User: The target is a YcfA family protein from Cyanophyceae: MPKKIRELKLMLLKAGFELIPKRGKGSHAIYQYPGTTIRVNLPGKDGSDAKPYSEKQVKQAIQRAKNES

The starting nanobody is: EVQLLESGGGEVQPGGSLRLSCAASGFTSSGYILSWYRQAPGKQREWVSTIFQDGPIYYAESVKGRFTISRDNAKNTLYLQMSSLRAEDTAVYYCAKVVIAESEDDEVESTFYWGQGTLVTVKP

Modelled complex:
């Protein structure tokens, strides 16, 4: 079953990513691991299904953050 | 301006309990996620617990069954009830708020707020 966007947000927050402040048109939030260039864009609302590519990006970003910390 | 202020930290014996509070001041928005983190001296910041606006609650395995996150929406206050405290729980505890607000023109405003931290010391 696909994960919800909320679940991906939780994964990033658990790993220590922080939301980059943003205001303007657009549909996605940007999470960054502090002190690195590792970023993940998450489009959609909390209740929406995440695309498989988004889930893979989140998992890969978290692994990179662990390797670089 | 939004500020987060933690309180309730202090010294406690092993097995003891403390209740942390995180008071928010400023504007309250509709889309938010509230979390507690902690950082022990010389270690990386560690996620502790998260509560979503619509109610789902999650805990780190290391605190599950011992810590309880809750909130009082009328007071815009987040709580962390800690029990069965251990030496490894010694850390500065931070609350964090993620705000994601949609406006009438499909604009998204997103912001991440941190508190100043409150120290919890569990004596050896």
């Amino acid at each position: 079953m696909p994960k919800k966007i909320r679940e991906l947000k939780l994964m990033l927050l658990k790993a220590g990513f922080e939301l980059i402040p943003k205001r303007g048109k657009g549909s996605h939030a940007i999470y960054q691991y502090p002190g690195t260039t590792i970023r993940v864009n998450l489009p959609g609302k909390d209740g929406s299904d995440a695309k498989p590519y988004s889930e893979k990006q989140v998992k890969q970003a978290i692994q990179r953050a662990k390797n670089e910390s | 301006e939004v500020q987060l202020l933690e309180s309730g930290g202090g010294e406690v014996q092993p097995g003891g309990s403390l209740r942390l509070s995180c008071a928010a001041s400023g504007f309250t928005s509709s889309g938010y996620i509230l979390s507690w983190y902690r950082q022990a001296p010389g270690k990386q910041r560690e996620w502790v617990s998260t509560i979503f606006q619509d109610g789902p609650i999650y805990y780190a395995e290391s605190v599950k069954g011992r810590f309880t996150i809750s909130r009082d929406n009328a007071k815009n206050t987040l709580y962390l009830q800690m029990s069965s405290l251990r030496a490894e729980d010694t850390a500065v505890y931070y609350c964090a708020k993620v705000v994601i607000a949609e406006s009438e023109d499909d604009e998204v405003e997103s912001t991440f707020y941190w508190g100043q931290g409150t120290l919890v010391t569990v004596k050896p």

How does it sit on the target?

Advisor: Every structure and binding change here is computed, not measured. Numbering is sequential along each chain, not by antibody convention.

The binder's I33, W47, T50, F52, P56 and Y58 cover the target's helical residues R6, K9, L10, L13 and K14. CDR3 follows the target's K22 to K25 loop, reaches its K45, and rests F112 against its strand residue L19.

User: What is the expected outcome of V108L with S110W?

Advisor: Binding is likely impaired. The binder's V108 and S110 make backbone hydrogen bonds with target G24 and K22. Bulkier side chains may disturb that pairing, but the mutant has no reliable pose to show it.

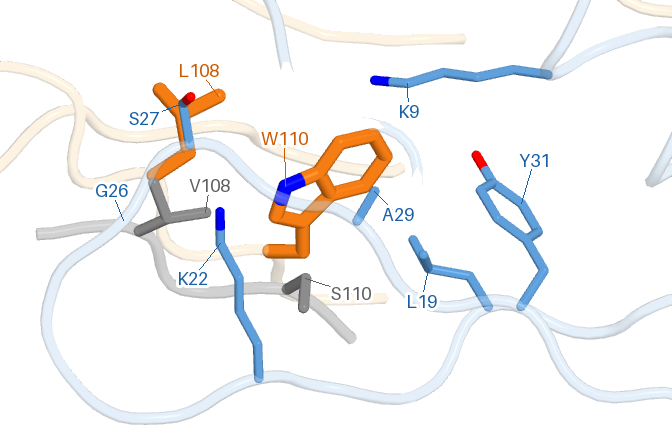
V108L and S110W near target L19, K22 and G26, with old side chains gray, new ones orange and target residues blue. In every panel, a dashed line is a polar contact in that particular model; a bond that most other predictions lack is treated as absent in the text.

User: Is the I100Y mutant a stronger binder?

Advisor: Yes, it is predicted to be stronger. In CDR3, I100 only grazes target K9, L19 and Y31. Tyrosine lies against the target's loop residues G44 and D46 and hydrogen-bonds to D46, so its reach and polar tip probably suit this spot. I100Y carries forward.

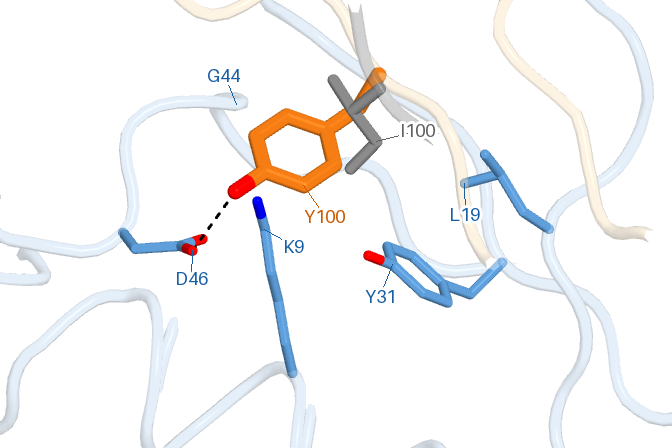
I100Y among target K9, L19, Y31, G44 and D46.

User: How is binding affected by E102L with F112W?

Advisor: Very negatively, in the prediction. Binder E102 only skims target S27 and K45, while F112 presses against target L13, E18 and L19. Tryptophan may be too large there, but the new pose is uncertain and either substitution could be responsible.

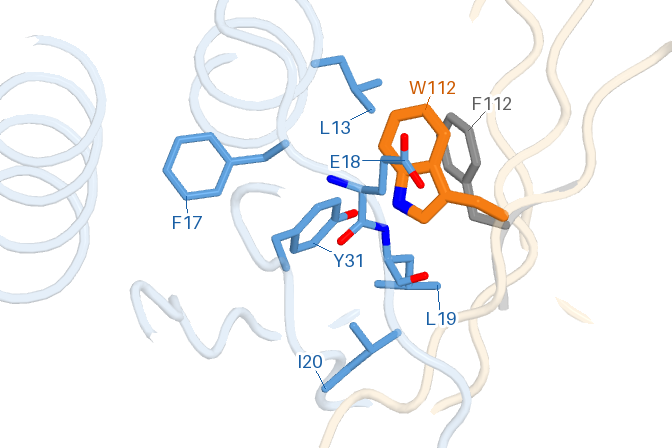
F112W laid onto the earlier pose, near target L13, E18 and L19.

User: What is expected from I33V with F52W?

Advisor: Binding is likely much impaired. I33 in CDR1 contacts target K9 and L13, and F52 in CDR2 contacts target R6 and L10. Shrinking one while enlarging the other may spoil the fit against the helix, though no dependable pose emerges.

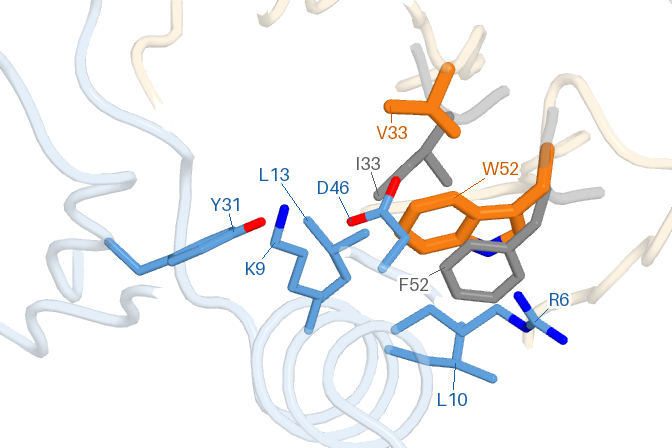
I33V and F52W beside target R6, K9, L10 and L13.

User: Does F52L with F112R make a stronger binder?

Advisor: No, a far weaker one is predicted. The binder gives up aromatic rings against target R6 and L10 and against L13, E18 and L19. Arginine's charge may sit poorly beside those leucines, but the mutant cannot be placed with confidence.

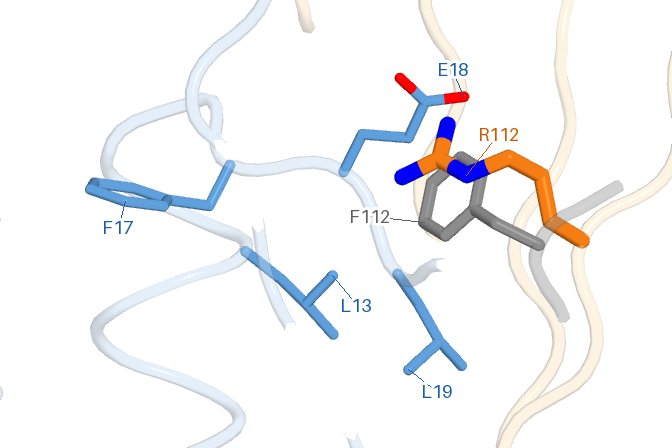
F112R near target L13, F17, E18 and L19.

User: How does I33P affect binding?

Advisor: The modelled effect is strongly negative. Proline replaces the isoleucine lying on target K9 and L13. It also constrains the backbone and removes an amide hydrogen, which might distort CDR1, although the new contacts are unresolved.

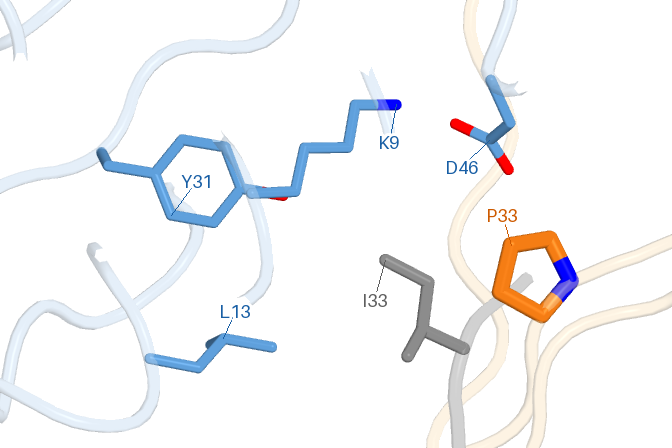
I33P beside target K9 and L13.

User: How should S103D with D106E compare with the best design so far?

Advisor: Binding is likely improved, and both carry forward. These CDR3 positions still only brush the target's G24 to S27 stretch, with D103 now also near target K45. Elsewhere, binder Y100 gains packing on K9, while binder E102 meets K45 and hydrogen-bonds to the D46 backbone. The benefit may come indirectly, from a better-seated loop.

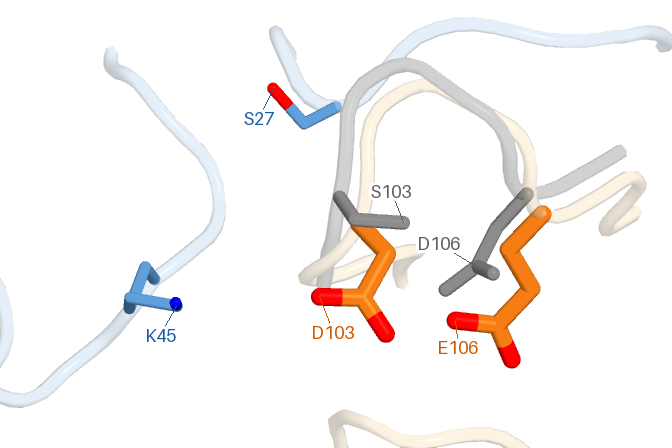
S103D and D106E with target S27 and K45.

User: Is the mutant with S35I and D103Q stronger?

Advisor: No, it is predicted to bind about as well, so neither is kept. In CDR1, I35 turns a glancing contact with target L13 into packing, and binder R45 gains a salt bridge to target E18. Q103 keeps aspartate's faint contacts. The added interactions bring no clear advantage.

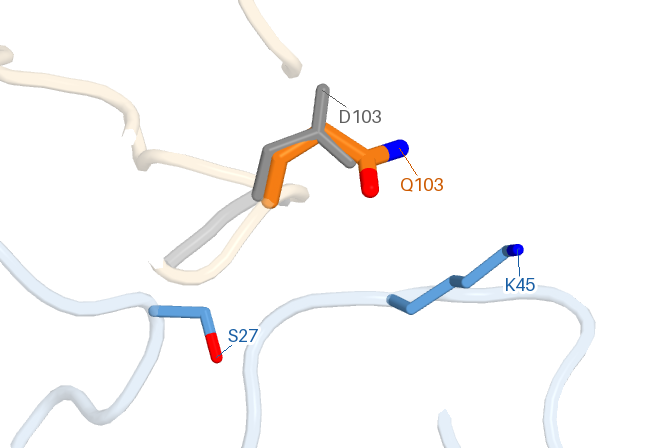
D103Q near target S27 and K45.

User: What do F52E and E109Y do to binding?

Advisor: They are expected to weaken it greatly. Binder F52 lies against target R6, L10 and D46, and binder E109 forms a salt bridge with R23. Losing both the ring and the charge pair is a plausible cause, but there is no trustworthy pose to check.

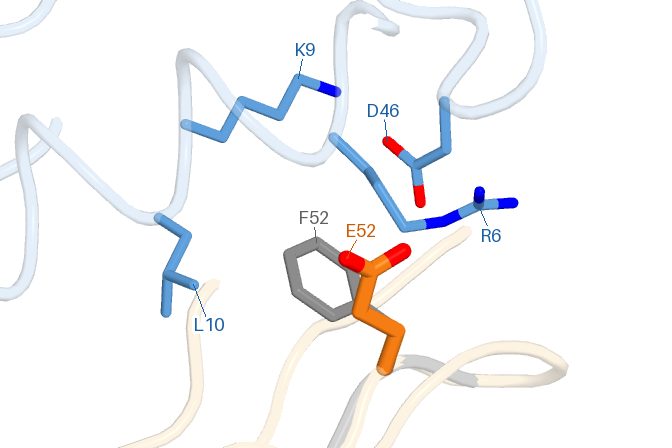
F52E laid onto the earlier pose, near target R6, L10 and D46.

User: What is the outlook for E106D with E107F?

Advisor: Binding is likely far worse. Binder D106 gains a backbone hydrogen bond with target G26, and F107 covers G24 as well as K25. However, binder Y100 loses its packing on K9 and G44, and E102 loses its bond to target D46. Those losses, and removing an acid beside K25, may outweigh the local gains.

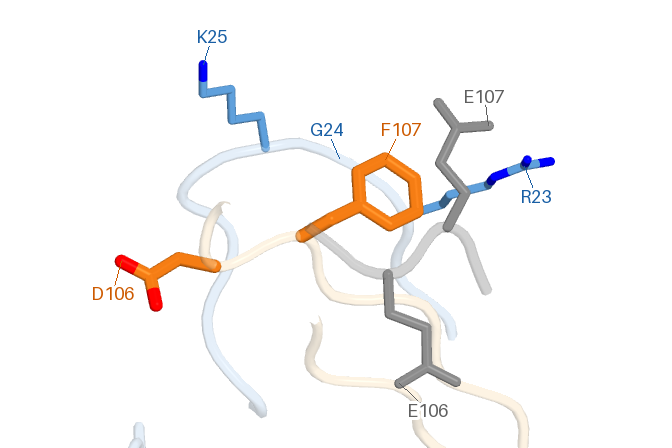
E106D and E107F near target R23, G24 and K25, with the old binder laid onto the new pose.

User: Does D103S with E107D bind more strongly?

Advisor: No, it is computed to be weaker. The shorter D107 contacts target G24 instead of K25, and S103 no longer reaches target K45. The contacts that binder Y100 and E102 gained alongside S103D and D106E disappear, suggesting that CDR3 sits less well.

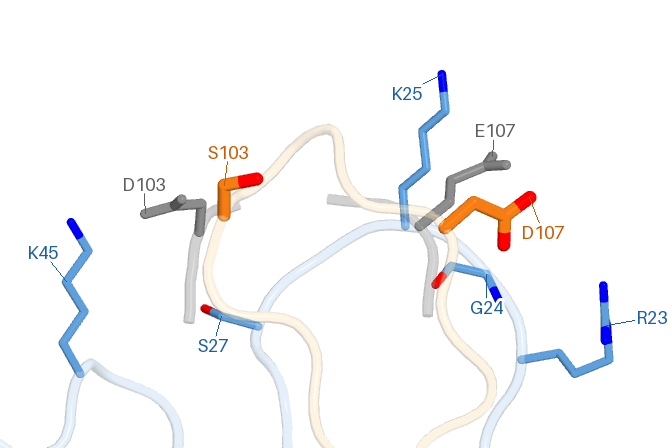
D103S and E107D near target G24, K25, S27 and K45.

User: How is binding affected by D54N with S110D?

Advisor: Hardly at all, by prediction, and neither is kept. Binder position 54 loses its salt bridge with target R6 but escapes the like charge of D46. Binder D110 keeps the backbone pairing with target K22 and adds packing and a salt bridge there. Gains and losses may cancel.

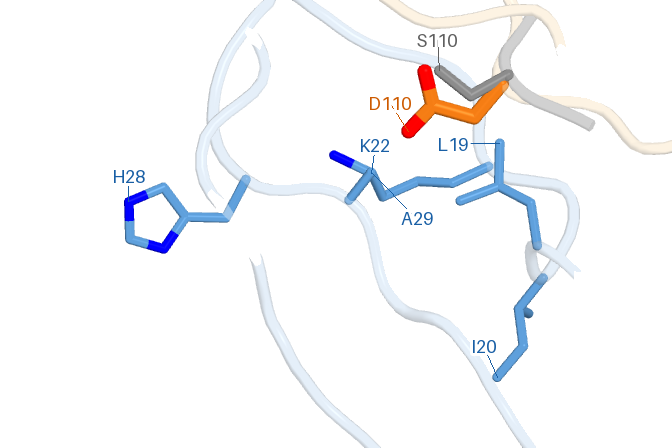
S110D near target L19, I20 and K22.

User: What is expected of F112V alone?

Advisor: Binding is likely severely impaired. Phenylalanine spans target L13, E18 and L19, whereas valine scarcely reaches L19. Binder Y37 also loses its hydrogen bond to the L13 backbone. A short, branched side chain appears unable to fill this space between helix and strand.

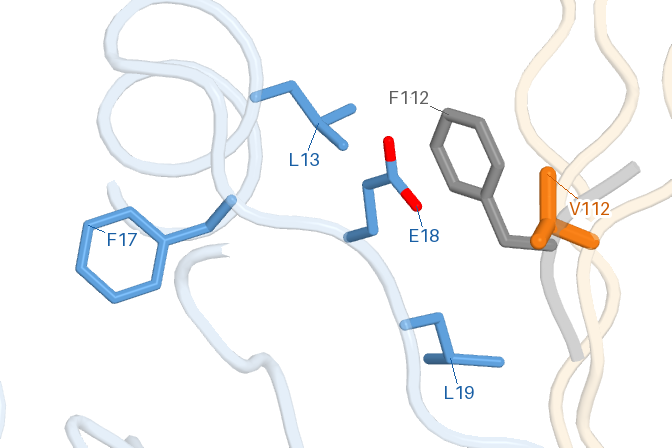
F112V facing target L13, F17, E18 and L19.

User: Is the mutant with T111G and F112M a stronger binder?

Advisor: Yes, it is modelled as stronger, and both carry forward. Binder M112 retains packing on target L13 and E18, though not L19. G111 trades threonine's packing on target P21 for light contact with L19 to P21, and binder W114 loses a hydrogen bond to E18. These contacts don't explain the gain, though added flexibility might help CDR3 settle.

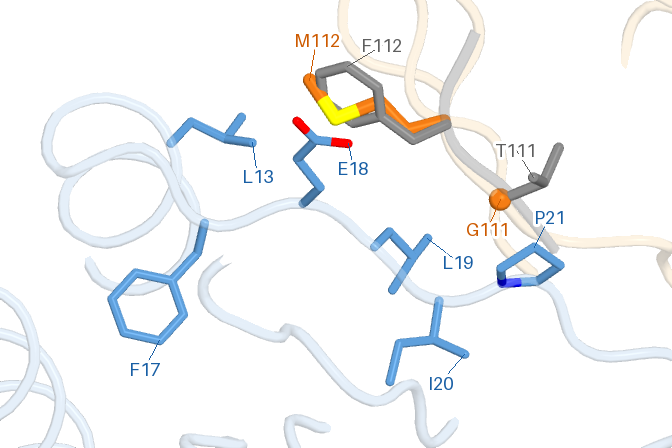
T111G and F112M beside target L13, E18, L19 and P21.

User: How does binding respond to F52V with Y100H?

Advisor: It is predicted to fall sharply. Binder V52 keeps target R6 but loses L10. H100 still hydrogen-bonds to target D46, yet lacks tyrosine's packing on K9, G44 and D46. Both smaller side chains cover less of the target, so both may contribute.

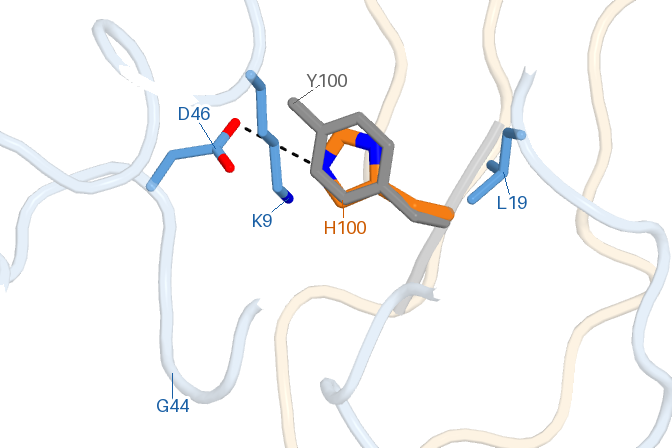
Y100H among target K9, L19, G44 and D46.

User: How should P56V with E102D compare with the best design so far?

Advisor: Binding is likely impaired. Binder V56 contacts target R6 just as proline does. The shorter D102 loses packing on target G44 and K45 and the bond to the D46 backbone, while binder Y100 loses packing on D46. That points to lost reach at 102, without excluding an effect of P56V.

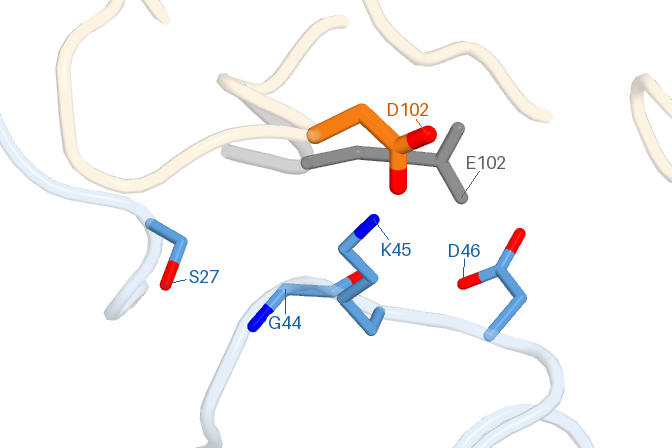
E102D near target G44, K45 and D46.

User: Which design is best overall, and what does this target want from a binder?

Advisor: The best carries I100Y, S103D, D106E, T111G and F112M: EVQLLESGGGEVQPGGSLRLSCAASGFTSSGYILSWYRQAPGKQREWVSTIFQDGPIYYAESVKGRFTISRDNAKNTLYLQMSSLRAEDTAVYYCAKVVYAEDEDEEVESGMYWGQGTLVTVKP

It is predicted to bind far better than the start, with moderate confidence in the modelled interface.

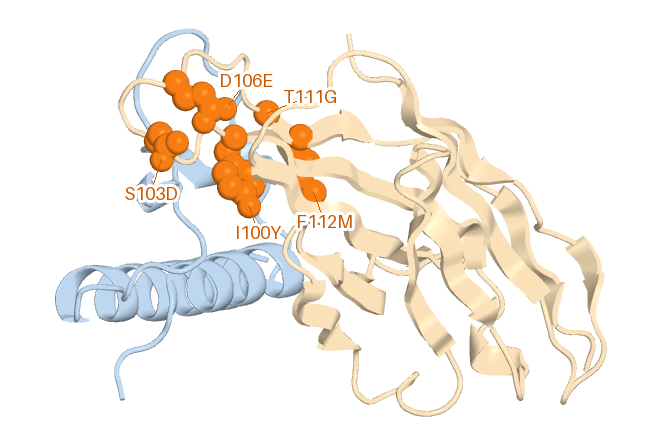
The whole final complex, with the target pale blue, the binder pale orange and side chains that differ from the start as orange spheres.

The predictions favor hydrophobic cover for the target's helix, with binder I33 and F52 supported by W47, T50, P56 and Y58. In CDR3, they favor tyrosine at 100 for both packing and hydrogen bonding, and a long hydrophobic side chain at 112, either phenylalanine or, better, methionine paired with G111.

Beside the target's lysine-bearing loops, they favor the binder's acidic E102, D103, E106, E107 and E109, with backbone pairing between S110 and target K22. These preferences come from paired substitutions, so individual roles are less certain, and 103 and 110 appear to tolerate some other polar residues.

They disfavor proline at 33 and valine at 112, along with combinations that replace F52, shorten E102 or E107, or put tryptophan or arginine at 112 or aromatic rings at 107, 109 or 110.